User: The target is the acetolactate synthase small subunit from Rhizobiaceae, and the binder is a nanobody.

Target: MLIQQLPDEPVAGAIIVKLYRYGDEVRGYVRQVVDPSKDDVIFPGEEMEPEAAFRLAEAHSRGEAPIYVELVEDVQWDSNWGTLIS

Starting design: QVQLQESGGGLVQAGGSLRLSCTTSGFTYGGKSMSWFRQAPGEEREFVGAISSSDGRTDYADSVKGRFTISRDNAKNTFYLQMNSLKTEDTAVYYCAKGKVYGLFGHIHAQDYWGQGTQVTVSS

The predicted pose of the binder on its target:
Amino acid sequence: MLIQQLPDEPVAGAIIVKLYRYGDEVRGYVRQVVDPSKDDVIFPGEEMEPEAAFRLAEAHSRGEAPIYVELVEDVQWDSNWGTLIS
Amino acid sequence: QVQLQESGGGLVQAGGSLRLSCTTSGFTYGGKSMSWFRQAPGEEREFVGAISSSDGRTDYADSVKGRFTISRDNAKNTFYLQMNSLKTEDTAVYYCAKGKVYGLFGHIHAQDYWGQGTQVTVSS
């Protein structure tokens, strides 16, 4: 799965996985851009393991919506999650 | 650049009231939902309440429900936290925060921008 880093202004429909540290673990959540002037939609509304977050993002994308990632707190990319481009 | 600035903190007796303000500027992207958090010494930062940009819905932590009210003035880019019936347990530094999502998924990690904080001290 090809994944890009989050741009400044993602298009409507974009699916974003945010990954952060919780102790020694990496956790994340998935959101979708609906309207730039409103809150994004979160699903399922709770944090999860990174692999689960990317599986959920891929399922919602259905190969059409772009999937971006936002890495914070010095989270290192893991190639098991996919191929990070650009 | 997004900036958040709290004001209105101070010393107040238990049972009293105080109104905090959060002025926002410099938005490049994201929703207009705002959250209030607080942090007492030695504690983790905790969710206080939020207001949604989508429909004006508000949600509050159980510990403040019925005593605190969030409102907004979009013309002034300002959000307010009205705190009534204050208790000594409300003593904390109060932060406004902005993220891309609304609600009690209010993990601190869901917030992208934070203010510098304003001290509220409730004396008995």

How does this design sit?

Expert: Numbering each chain sequentially, binder S33 in CDR1 and S52 and S53 in CDR2 hydrogen-bond to target D39. In CDR3, K100 pairs backbones with target D40, F105 lies against target E46, H109 against target Y20 and A110 against target Y29, while D112 forms a salt bridge with target K18. All structures and binding changes here are computed, not measured.

User: Binder S33 hydrogen-bonds to target D39, and binder Y102 leans on it. Weaker or stronger with S33D and Y102I?

Expert: Weaker, by prediction, so the starting design stays the incumbent. No reliable pose emerges. Aspartate may repel target D39, but either swap could be responsible.

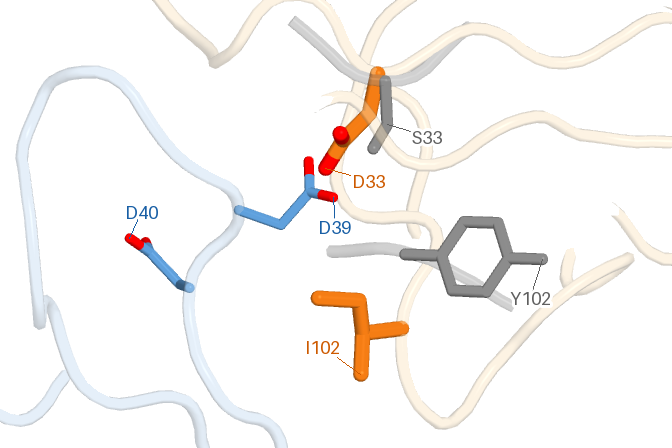
S33D and Y102I overlaid on the earlier pose near target D39 and D40, with old side chains gray, new ones orange and target residues blue. Only one of the repeated predictions is pictured each time, with dashes for its possible hydrogen bonds; the description keeps to bonds found in a majority of the models.

User: Binder V101 rests against target R31, D40 and I42, while binder H107 grazes target E47. Do V101G and H107N favour or disfavour complex formation?

Expert: It is predicted to be strongly favoured, and this becomes the incumbent. N107 hydrogen-bonds to target Y20, and G101 makes only light contact. Binder Y102 gains backbone pairing with target D40, K98 a salt bridge with target D39, and K32 contact with target K38. Glycine may let the loop settle, though the swaps' effects are inseparable.

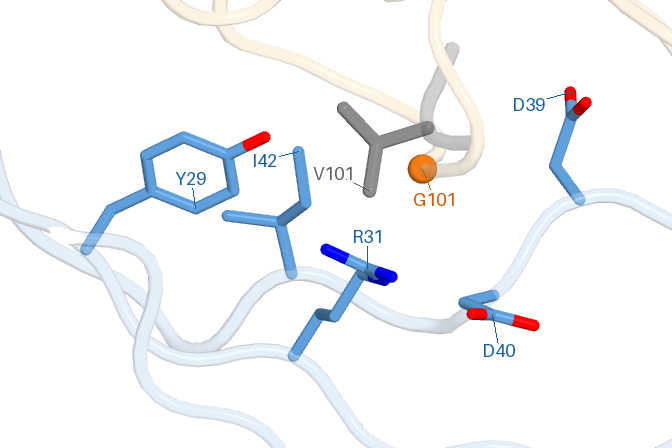
V101G near target R31, D39, D40 and I42.

User: The binder's own Y29, in CDR1, has no steady target contact. Does Y29F leave affinity intact?

Expert: Predicted affinity actually increases, and the swap is kept. F29 has no lasting contact either, so contacts don't explain the gain.

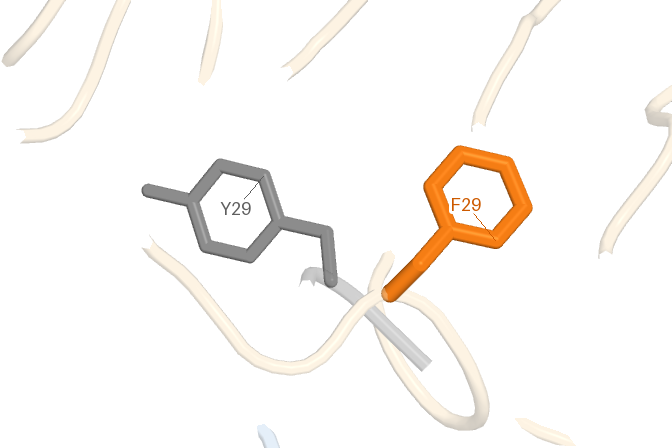
Binder Y29F, with no target residue close enough to draw.

User: Binder T28 brushes target S37, and binder Q111 brushes target K18. Do T28H and Q111W hold the target more firmly?

Expert: No, far less firmly in the model. H28 still skims target S37, W111 finds no steady partner, and binder A110 loses target Y29. Tryptophan's bulk might disturb CDR3, though histidine could contribute.

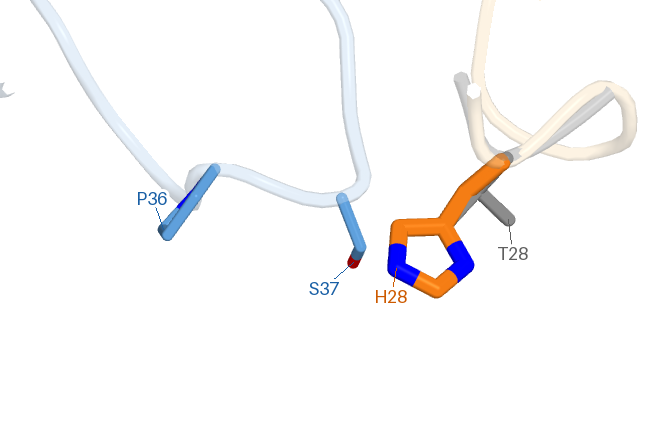
T28H beside target P36 and S37.

User: Weaker or stronger with Q111Y alone, at that slight contact with target K18?

Expert: Much weaker, by prediction. The variant cannot be placed reliably, so contacts offer no explanation.

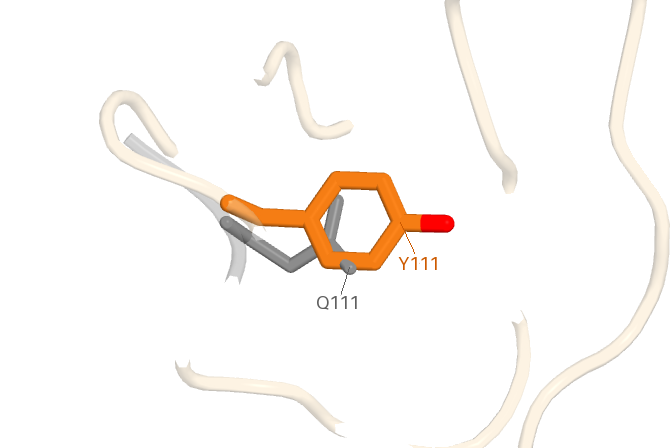
Q111Y, with no target residue within drawing range.

User: Binder N107 now hydrogen-bonds to target Y20 and E47, and binder A110 meets target Y29. Is complex formation favoured by N107V with A110Y?

Expert: It is computed to be heavily disfavoured, with no trustworthy pose. Valine cannot make side-chain hydrogen bonds, and tyrosine may crowd alanine's spot.

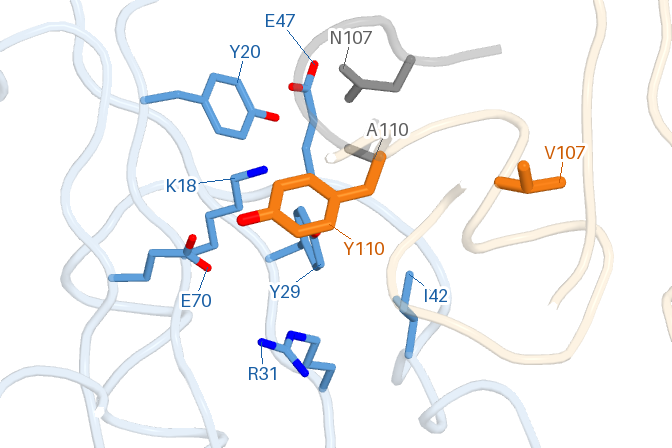
N107V and A110Y overlaid on the earlier pose near target Y20, Y29 and E47.

User: Does T28S, at the binder's light contact with target S37, leave affinity intact?

Expert: Yes, predicted affinity is about the same, and the incumbent keeps T28. Serine nestles against target S37, suggesting that threonine's methyl group matters little.

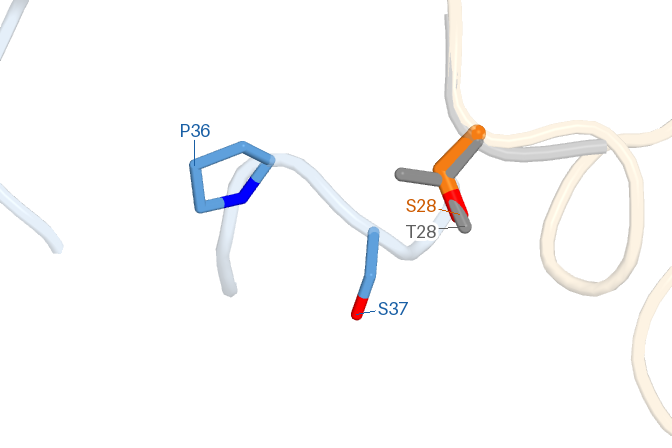
T28S beside target P36 and S37.

User: Binder G103 just reaches target I42, as binder Q111 does target K18. Do G103F and Q111Y hold the target more firmly?

Expert: Yes, more firmly in the model, and both carry forward. F103 lies against target Y29 and I42, while Y111 only grazes target K18. Binder F105 gains target Y29 and E47, although binder L104 loses target Y29 and I42, and Y102 its backbone pairing. Since Q111Y alone fares badly, G103F appears to drive the gain, probably by covering that hydrophobic patch.

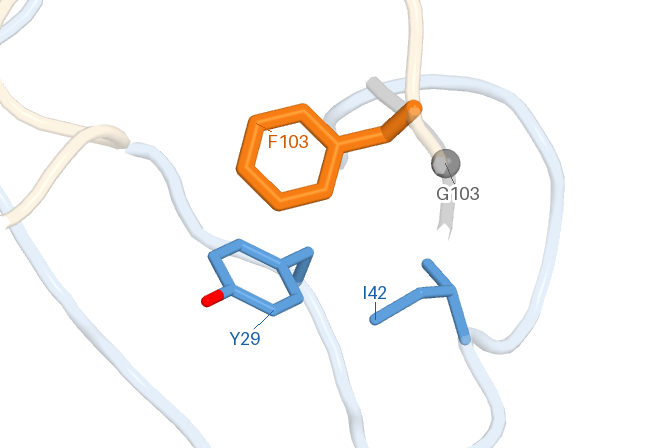
G103F with target Y29 and I42.

User: Binder F105 sits against target Y29, G45, E46 and E47. Weaker or stronger with F105Y?

Expert: Far weaker, by prediction. Y105 holds no steady contact, and binder N107 loses a hydrogen bond to the backbone of target R21. The site may have no room for the added hydroxyl.

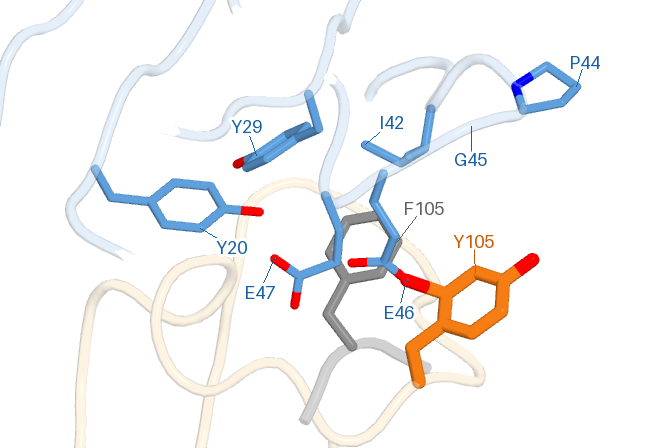
F105Y near target Y29, G45, E46 and E47.

User: Binder K100 pairs backbones with target D40 and lies along target R31, despite their like charges. Binder N107 contacts target Y20, R21 and Y22. Do K100W and N107E favour complex formation?

Expert: They are predicted to disfavour it sharply, leaving the pose uncertain. Tryptophan may fit poorly, or glutamate may be repelled by nearby target E47.

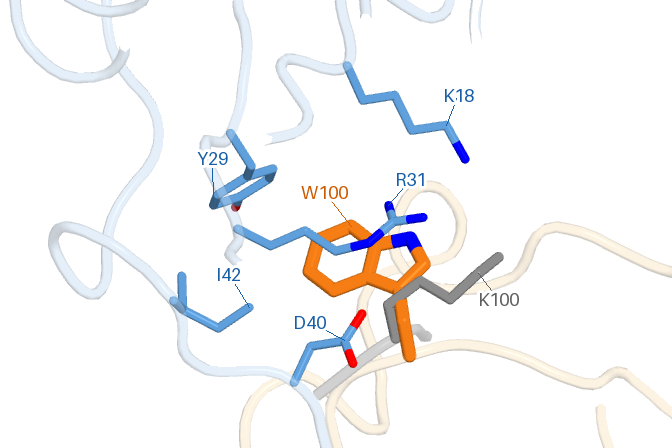
K100W near target Y29, R31 and D40.

User: Does K100Y alone, beside target R31 and D40, leave affinity intact?

Expert: No, predicted affinity drops steeply. Y100 keeps both contacts and removes the like-charge pairing, so the contacts don't explain the loss. Lysine's charge may suit the broadly acidic surroundings.

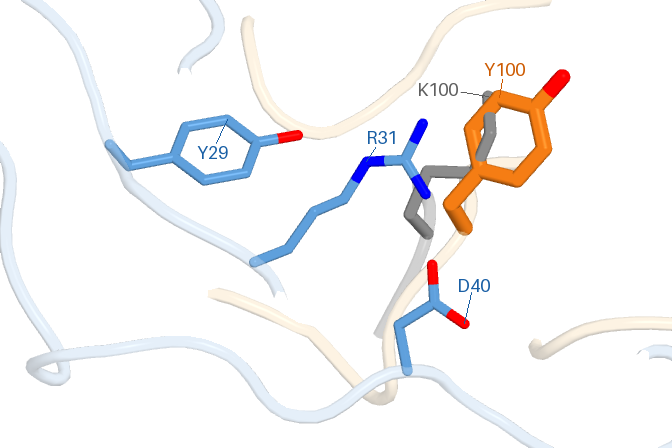
K100Y with target Y29, R31 and D40.

User: Binder K32 hydrogen-bonds to target P36's backbone and rests on target S37 and K38. Binder F105 covers target Y29 and G45 through E47. Do K32R and F105S give a firmer hold?

Expert: No, the modelled hold is much looser, and the pose shifts. R32 forms a salt bridge with target D39 and S105 hydrogen-bonds to target E47, but binder G31 and S33 lose their backbone bonds to target D39. The new polar contacts apparently cannot replace those bonds and the ring.

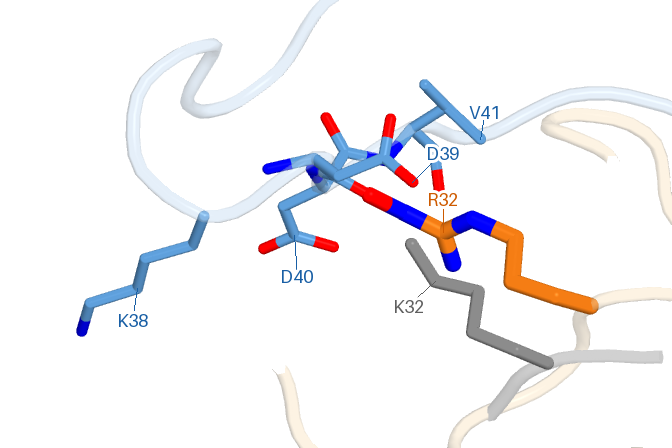
K32R near target K38, D39 and D40, with the old binder overlaid on the new pose.

User: Binder K32 lines target P36 through K38, and binder K100 meets target R31 and D40. Weaker or stronger with K32R and K100Y?

Expert: Much weaker, by prediction, with no dependable pose. K100Y is damaging alone, so arginine's share is unclear.

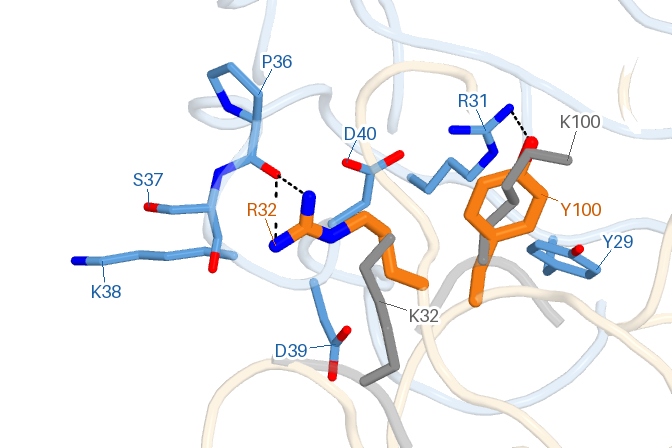
K32R and K100Y near target R31, P36, K38 and D40.

User: At those same contacts, is complex formation favoured by K32T with K100Y?

Expert: It is strongly disfavoured in the model, and the placement is unresolved. Threonine may be too short to reach target P36, but K100Y could account for the loss.

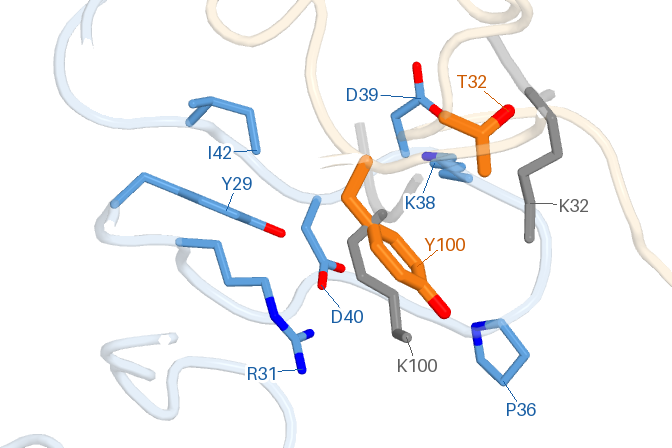
K32T and K100Y overlaid on the earlier pose near target R31, P36 and D40.

User: Binder G101 lightly touches target D39, D40 and I42. Does G101K leave affinity intact?

Expert: No, computed affinity falls sharply, and no convincing pose appears. Despite the nearby acids, the loop may need glycine's small size or flexibility.

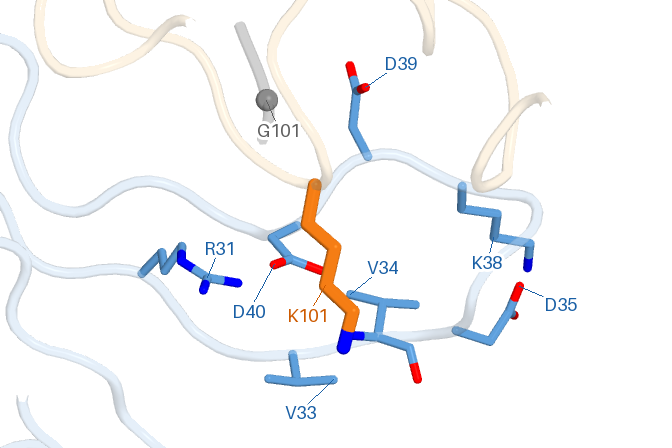
G101K overlaid on the earlier pose near target R31, D39 and D40.

User: Binder Y102 skims target D39 and I42. Binder A110 now rests on target Y20, its backbone bonded to target K18. Do Y102T and A110L hold the target more firmly?

Expert: No, far less firmly, by prediction. T102 pairs backbones with target D40, and L110 meets target Y29, which binder F103 and F105 both lose. Leucine may displace those rings, though its effect isn't isolated.

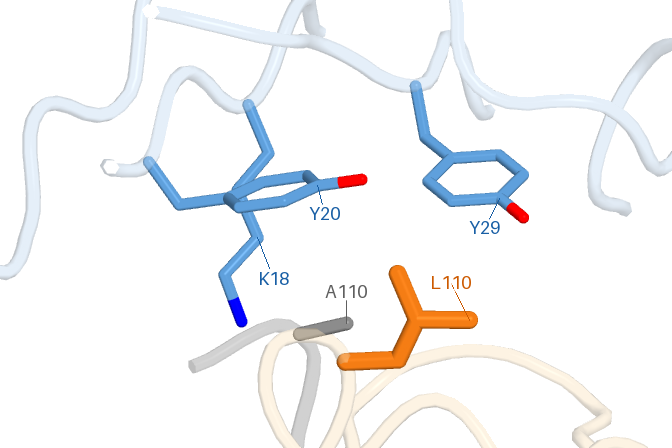
A110L with target K18, Y20 and Y29.

User: Binder G31 pairs backbones with target D39, and binder D112 bridges to target K18 near target E70. Weaker or stronger with G31F and D112N?

Expert: Far weaker in the model, without a reliable pose. Phenylalanine may obstruct the backbone pairing, and asparagine lacks the charge for a salt bridge; either could matter.

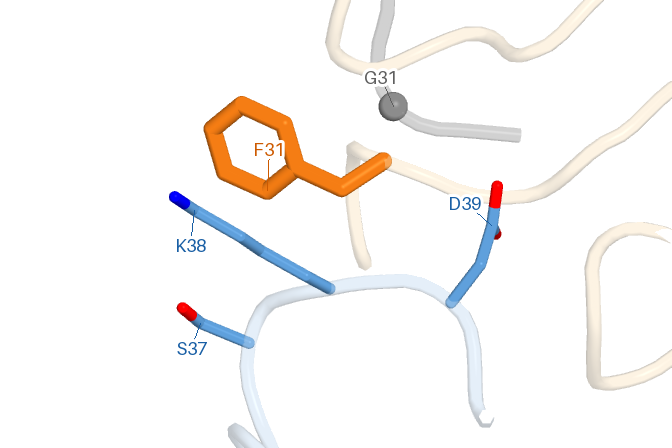
G31F near target S37, K38 and D39.

User: Binder K100 adjoins target R31 and D40, and binder Y111 grazes target K18. Is complex formation favoured by K100E with Y111F?

Expert: It is predicted to be greatly disfavoured. E100 keeps the backbone pairing but brings negative charge beside target D40. F111 has no steady contact, and binder F105 loses target Y29 and E47. Repulsion is plausible, though Y111F may contribute.

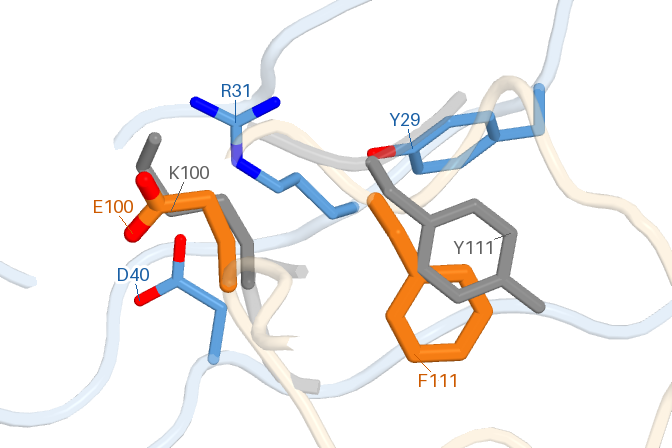
K100E and Y111F, with target Y29, R31 and D40.

User: Which design is best overall?

Expert: The one carrying Y29F, V101G, G103F, H107N and Q111Y. It is predicted to bind far better than the start, with a confidently modelled interface.

Final design: QVQLQESGGGLVQAGGSLRLSCTTSGFTFGGKSMSWFRQAPGEEREFVGAISSSDGRTDYADSVKGRFTISRDNAKNTFYLQMNSLKTEDTAVYYCAKGKGYFLFGNIHAYDYWGQGTQVTVSS

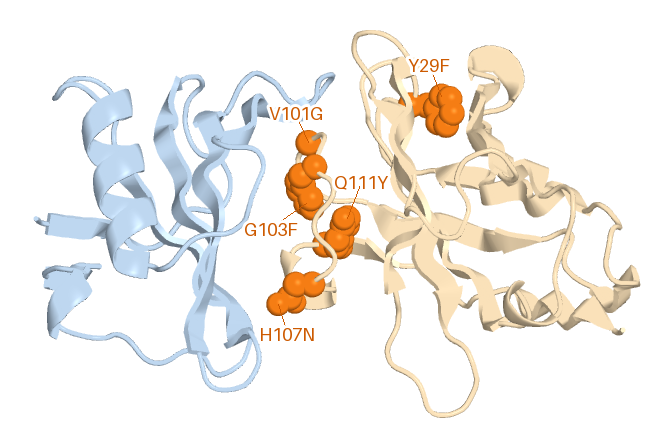
The final complex, target pale blue and binder pale orange, with side chains changed from the start as orange spheres.

User: What does this target want from a binder?

Expert: The predictions favour small residues hydrogen-bonding to target D39, namely binder G31, S33 and S53, with K32 along target P36 through K38. In CDR3 they favour lysine at 100, pairing backbones with target D40, followed by glycine. Phenylalanines at binder 103 and 105 cover target Y29, I42 and G45 through E47. Neutral, polar N107 joins binder H109 and a small A110 around target Y20, while acidic D112 meets target K18.

They argue against making binder 100 aromatic, placing lysine at 101 or adding a hydroxyl to F105. Less certainly, since the evidence comes from paired swaps, they discourage acids at binder 33, 100 and 107, and bulk at 31 and 110.